# Reading a minibinder interface on a response regulator receiver domain

The binder covers a surface where helices meet loops on a response regulator receiver domain-containing protein from Bacteroidota. This patch mixes prolines and leucines with charged side chains.

Target sequence: MKKVLLIEDDAPLCLLLEKILKNTCEIFIINDGMEAWSWLTDGNTPDLIISDLKLPNLDGIELLENLSNSGLFTNIPVIVLSGYEDGSKRRRCLELGAFTYLLKPFDPQSLVTEVDRALAFRKENLLVN

Starting minibinder, 79 residues: MNEQKREAVNLYLEALYYKMLSDGFSKEEAEEIIEKLKKSKTFEELEDTLDEILEEYDFSEGVLFYFKQIKALIERLKQ

The predicted pose of the binder on its target:
Amino acid sequence: MKKVLLIEDDAPLCLLLEKILKNTCEIFIINDGMEAWSWLTDGNTPDLIISDLKLPNLDGIELLENLSNSGLFTNIPVIVLSGYEDGSKRRRCLELGAFTYLLKPFDPQSLVTEVDRALAFRKENLLVN
Amino acid sequence: MNEQKREAVNLYLEALYYKMLSDGFSKEEAEEIIEKLKKSKTFEELEDTLDEILEEYDFSEGVLFYFKQIKALIERLKQ
């Protein structure tokens, strides 16, 4: 079963996301951007990252910057969840290599669709070479 | 409101339930509020019930954020 790192500090939203994705993937939850970065740099490799932009200690854009500057994470898709309406943050996330950007509130079916697309994208990229 | 849209709303209502508990609502109060919302058969009824509940209770900013998200979800699903 595919493994997803969920980076989100709101416990009710974590429960919501676990319920939406329970039949799609295994979810590992980290509530802090810096802890998530440390987990990744400790050699843990998820098949997909789902990250909120608003996180304590290292926000989601800073996390994306770190991921884009490292060669070790280039094949891991990132889905960004955001409550921000600002199109400049969306453009910035996509420029940094985010697979997609979803505004909260998201339709649960749309989230499952994007997760399936991201996992298919990763599988294709691992097979291309 | 079709079954798929009802399921989406119910998932958000469950998150609202747990948020109310974390903010100090009793199980009984939170269950009452959620059951009242679940009785709505149309998006219009759900919106009206949300407004009624918001006038009746003094919610924290965290709970109010979930009410705002549910209202925005309803607008998105009304298509």

The structures here are computed, so every effect on binding is a prediction rather than a measurement. Each mutant is built on and compared with the template, the best design so far. Residues belong to the binder unless marked as the target's.

## 1. Y12->W/E14->A/Y66->F

Problem: Is binding lost with Y12->W/E14->A/Y66->F?

Solution: Yes, predicted binding declines, and the template stays. The mutant cannot be placed reliably. In the template, Y12 lies against target L16, P105 and P108, E14 forms a salt bridge with target K19, and Y66 hydrogen-bonds to target D10 and the target L13 backbone. Removing the carboxylate and the Y66 hydroxyl may cost those polar links.

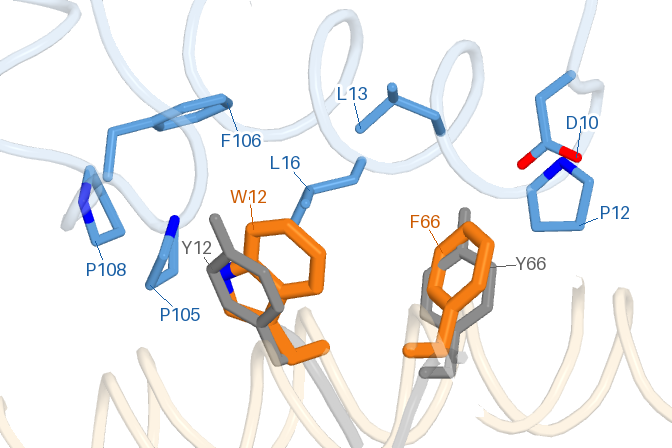
Y12->W/Y66->F near target D10, L16 and P105, with old side chains gray, new ones orange and target residues blue. The close-ups each come from a single predicted structure, whose polar contacts are dashed; some don't hold up in repeat predictions, and the text doesn't count them.

## 2. Y12->W/Q69->M/A72->E

Problem: Would swapping the template for Y12->W/Q69->M/A72->E improve our hit?

Solution: Yes, a predicted improvement, and it becomes the template. W12 keeps the hydrogen bond to the target F106 backbone and trades contact with target P108 for target L13 and F106. M69 rests on target P105, which Q69 only grazed, and position 72 still touches that proline. Added nonpolar contact may help, though the mutations share the credit.

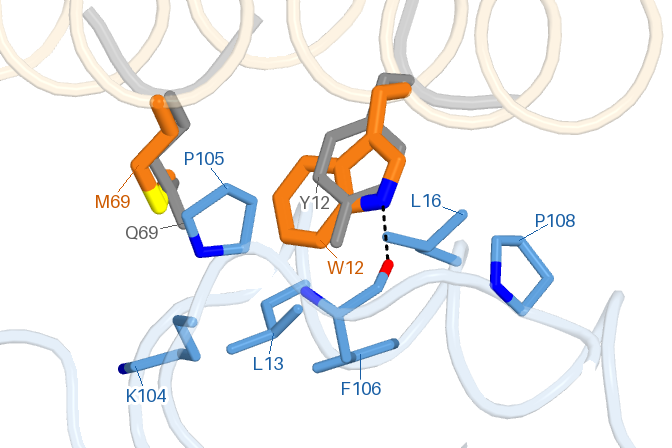
Y12->W/Q69->M beside target L13, P105 and F106.

## 3. W12->Y/L73->E

Problem: Should I prioritize W12->Y/L73->E when choosing binders to make?

Solution: No, deprioritize it; predicted binding falls sharply. No dependable complex emerges. Tyrosine already served at position 12 in the starting design, so suspicion falls on L73->E, which puts a charge where leucine covers target P105.

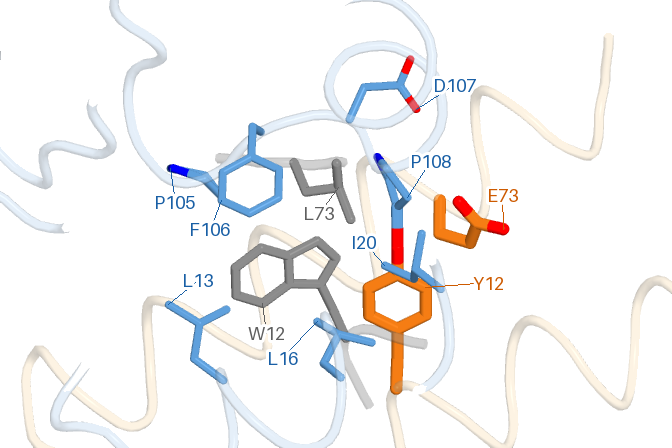
W12->Y/L73->E near target L16, P105 and F106.

## 4. L77->Y

Problem: Does L77->Y cost us binding?

Solution: No, binding is predicted to rise, and Y77 joins the template. Leucine in this helix 4 position has no steady contact with the target. Tyrosine reaches farther and hydrogen-bonds to target D107, the likely source of the gain.

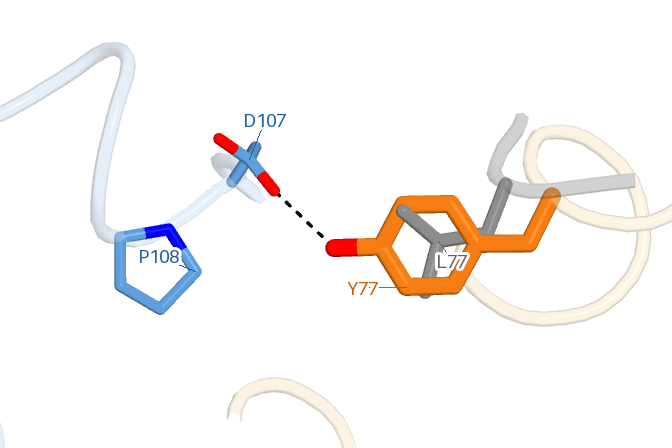
L77->Y beside target D107 and P108.

## 5. A15->P/L73->M/R76->Q

Problem: Would moving to A15->P/L73->M/R76->Q improve our hit?

Solution: No, a large predicted setback, with no trustworthy placement. In the template, A15 touches target L16, while L73 and R76 lie against target P105, R76 also bonding to its backbone. Proline may distort helix 1, and the shorter glutamine may miss that bond.

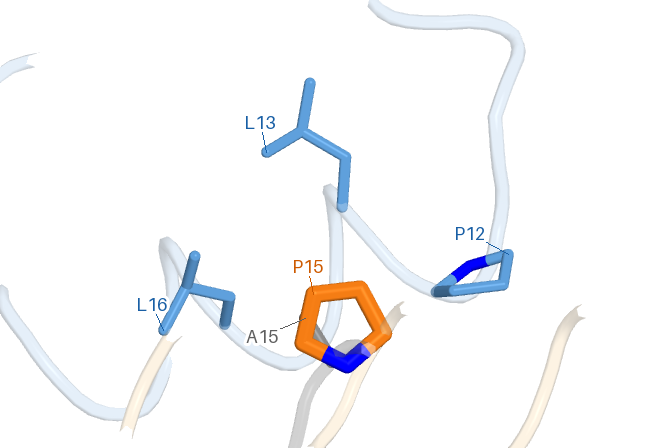
A15->P near target P12, L13 and L16.

## 6. Y18->E/Y66->H/E72->N

Problem: Does Y18->E/Y66->H/E72->N deserve priority?

Solution: No, predicted binding drops steeply. Position 18 still touches target P12 and L15, and position 72 target P105. H66 keeps a hydrogen bond to target D10 but loses tyrosine's packing there and its bond to the target L13 backbone. The shorter ring may be responsible, though it is not tested alone.

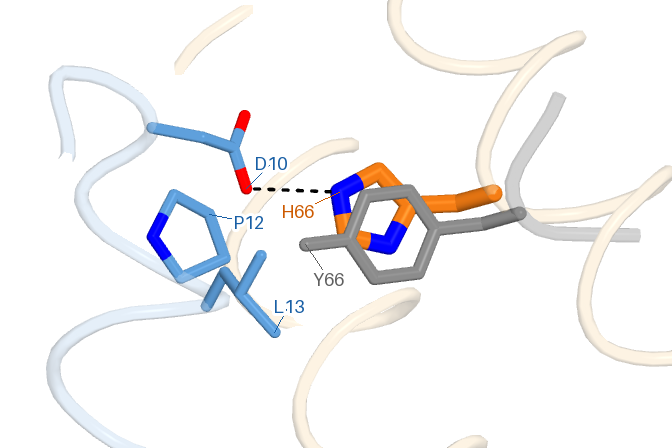
Y66->H beside target D10, P12 and L13.

## 7. L11->W/K19->R/Y77->L

Problem: Is binding lost with L11->W/K19->R/Y77->L?

Solution: Yes, predicted binding declines greatly. R19 preserves lysine's salt bridge to target D10, but L77 gives up the bond to target D107. W11 leaves target K19 and reaches target L13, L16, L17 and F106, while Y66 loses the target L13 backbone and M69 loses target K104. The bulky indole may shift the whole fit.

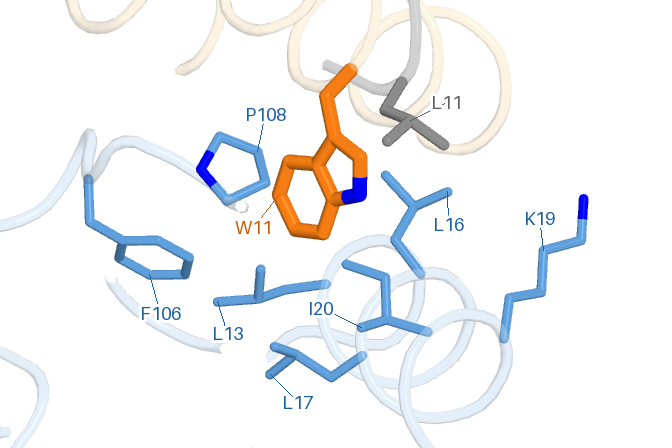
L11->W among target L13, L16, L17 and F106.

## 8. R76->L/Y77->R

Problem: Would R76->L/Y77->R make a better template?

Solution: No, a major predicted setback, and the binding position is uncertain. Leucine's side chain cannot reproduce the R76 hydrogen bond to the target P105 backbone. Arginine could in principle replace Y77 as the partner of target D107, but it does not rescue this pair.

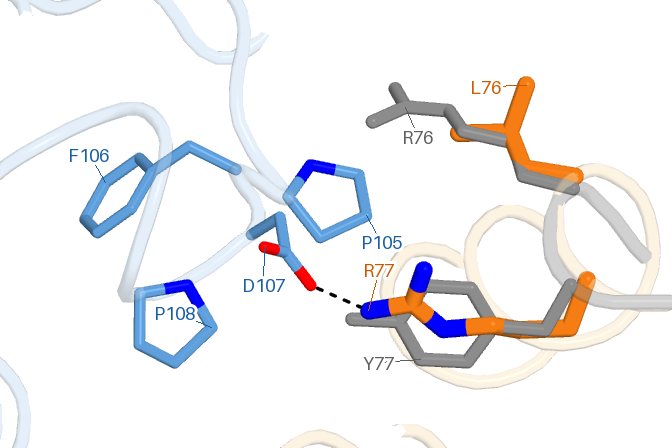
R76->L/Y77->R near target P105 and D107.

## 9. A15->Y

Problem: Should I prioritize A15->Y?

Solution: No, predicted binding falls a long way. Alanine touches only target L16, whereas tyrosine also meets target P12 and L13 and hydrogen-bonds to target D10. Y66, however, loses its hold on target D10 and L13. The new ring appears to displace a better-placed one, so extra contacts at one position can come at another's expense.

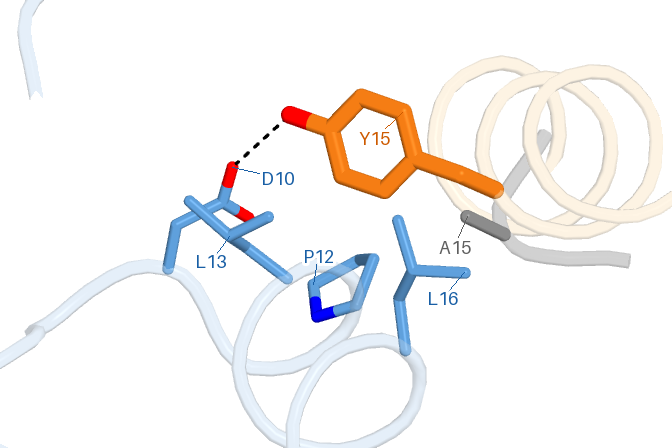
A15->Y among target D10, P12, L13 and L16.

## 10. A15->N/Y66->L

Problem: Does binding suffer with A15->N/Y66->L?

Solution: Yes, severely in the prediction, which yields no reliable complex. Asparagine brings a larger, polar group to alanine's spot beside target L16. Leucine lacks the hydroxyl Y66 offers to target D10 and L13. Either could explain the decline.

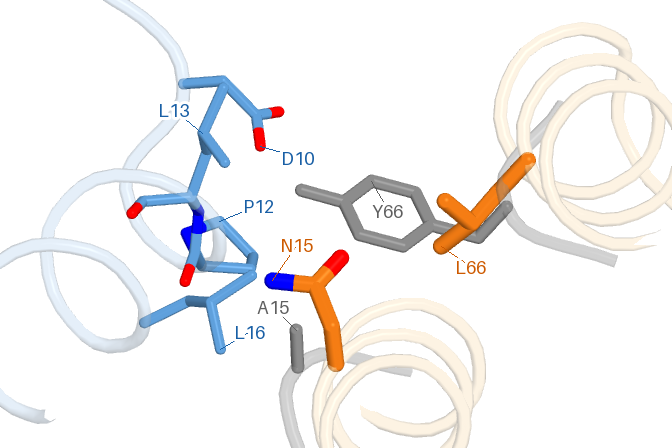
A15->N/Y66->L near target D10, L13 and L16.

## 11. E72->K/L73->K

Problem: Would switching to E72->K/L73->K improve our hit?

Solution: No, a large predicted setback, without a convincing placement. Both template residues lie against target P105. The lysines may be repelled by nearby target K104, and position 73 again exchanges a nonpolar side chain for a charged one.

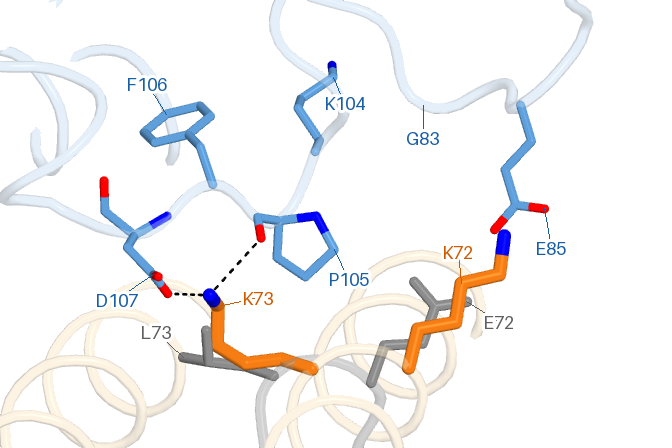
E72->K/L73->K near target K104 and P105.

## 12. Y18->H/S22->E

Problem: Should Y18->H/S22->E be a priority?

Solution: Yes, predicted binding rises, and this becomes the template. H18 keeps tyrosine's contacts with target P12 and L15. S22 has no steady partner, whereas E22 reaches target P12 but also sits near the like charge of target D10. The added packing may outweigh the repulsion, though the contacts leave the cause unclear.

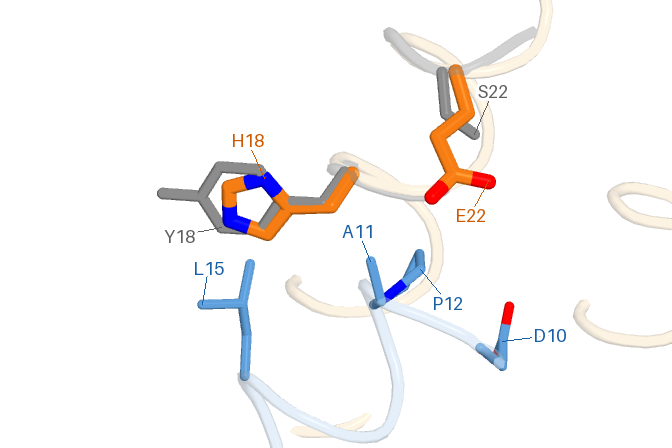
Y18->H/S22->E beside target D10, P12 and L15.

## 13. A8->G

Problem: Is binding lost with A8->G?

Solution: No, predicted binding is about the same, and the template keeps A8. Without alanine's methyl group, position 8 only brushes target P108, while Y77 adds packing against target D107. The methyl contact appears dispensable.

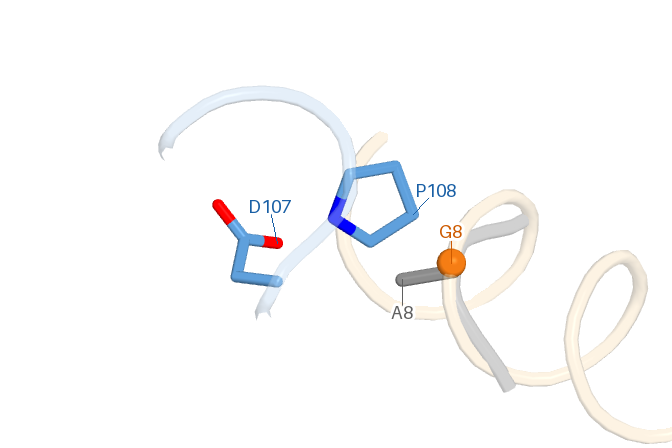
A8->G near target D107 and P108.

## 14. K36->Y

Problem: Would adopting K36->Y improve our hit?

Solution: No, it is predicted to be a lateral change, so K36 stays. Neither side chain at this helix 2 position makes steady contact with the target, which probably explains the indifference.

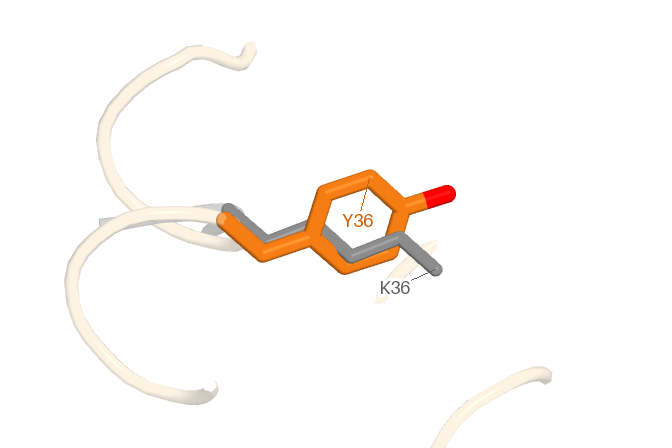
K36->Y, with no target residue close enough to be drawn.

## 15. L11->Y/E14->D

Problem: Should I put L11->Y/E14->D among the first to make?

Solution: No, predicted binding falls. Y11 keeps leucine's contacts with target K19 and P108 and adds target L16 and I20. D14 retains the salt bridge to target K19. These contacts do not explain the decline, although a larger ring or a shorter acid could strain the fit.

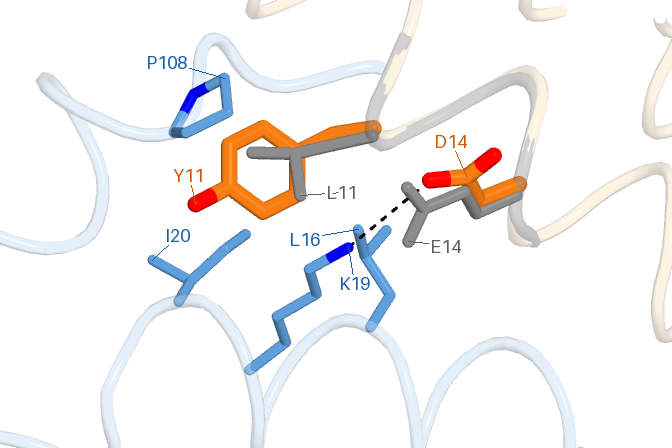
L11->Y/E14->D beside target L16, K19, I20 and P108.

## 16. A8->L/L11->S/E14->R

Problem: Do we lose binding with A8->L/L11->S/E14->R?

Solution: Yes, predicted binding declines heavily, and the mutant has no reliable placement. L8 may crowd target P108, S11 removes much of leucine's nonpolar surface, and R14 replaces the salt-bridge partner of target K19 with a like charge. Their effects cannot be separated.

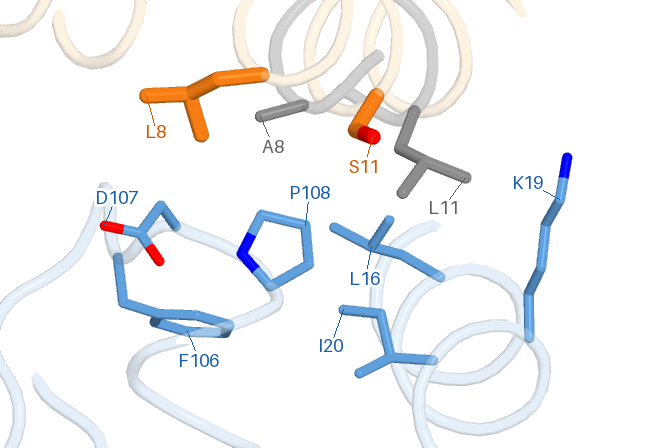
A8->L/L11->S near target L16, K19 and P108.

## What this target wants

The best design is mutant 12, carrying Y12->W/Y18->H/S22->E/Q69->M/A72->E/L77->Y. Its modeled interface is confident, and its predicted binding is far better than the starting design's.

Final sequence: MNEQKREAVNLWLEALYHKMLEDGFSKEEAEEIIEKLKKSKTFEELEDTLDEILEEYDFSEGVLFYFKMIKELIERYKQ

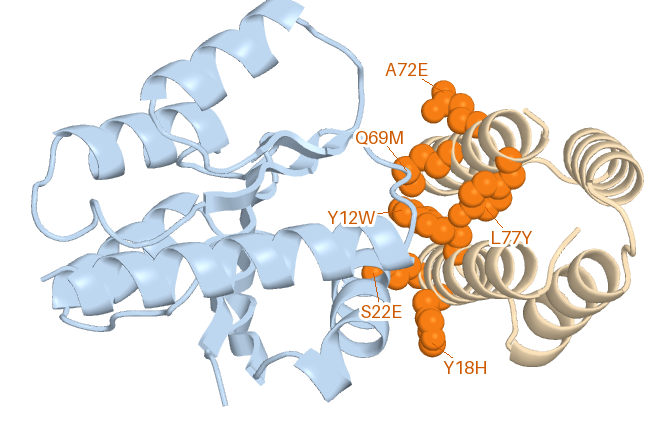
The whole final complex, with the target pale blue, the binder pale orange and side chains that differ from the start as orange spheres.

Helices 1 and 4 carry the interface. The predictions favor nonpolar cover for target L16, P105 and F106, supplied by W12, M69 and L73, with L11 against target P108 and H18 and E22 against target P12. Around this they favor polar partners: Y66 and K19 for target D10, E14 for target K19, R76 for the target P105 backbone and Y77 for target D107. Only Y77 shows a gain on its own.

The predictions also favor keeping position 15 as small as alanine, since tyrosine alone does great harm there. Mutants that replace Y66 or R76, put a charge at 73, or swap L11 for an aromatic or serine all fare worse. Each carries other mutations too, so treat those as changes to avoid provisionally.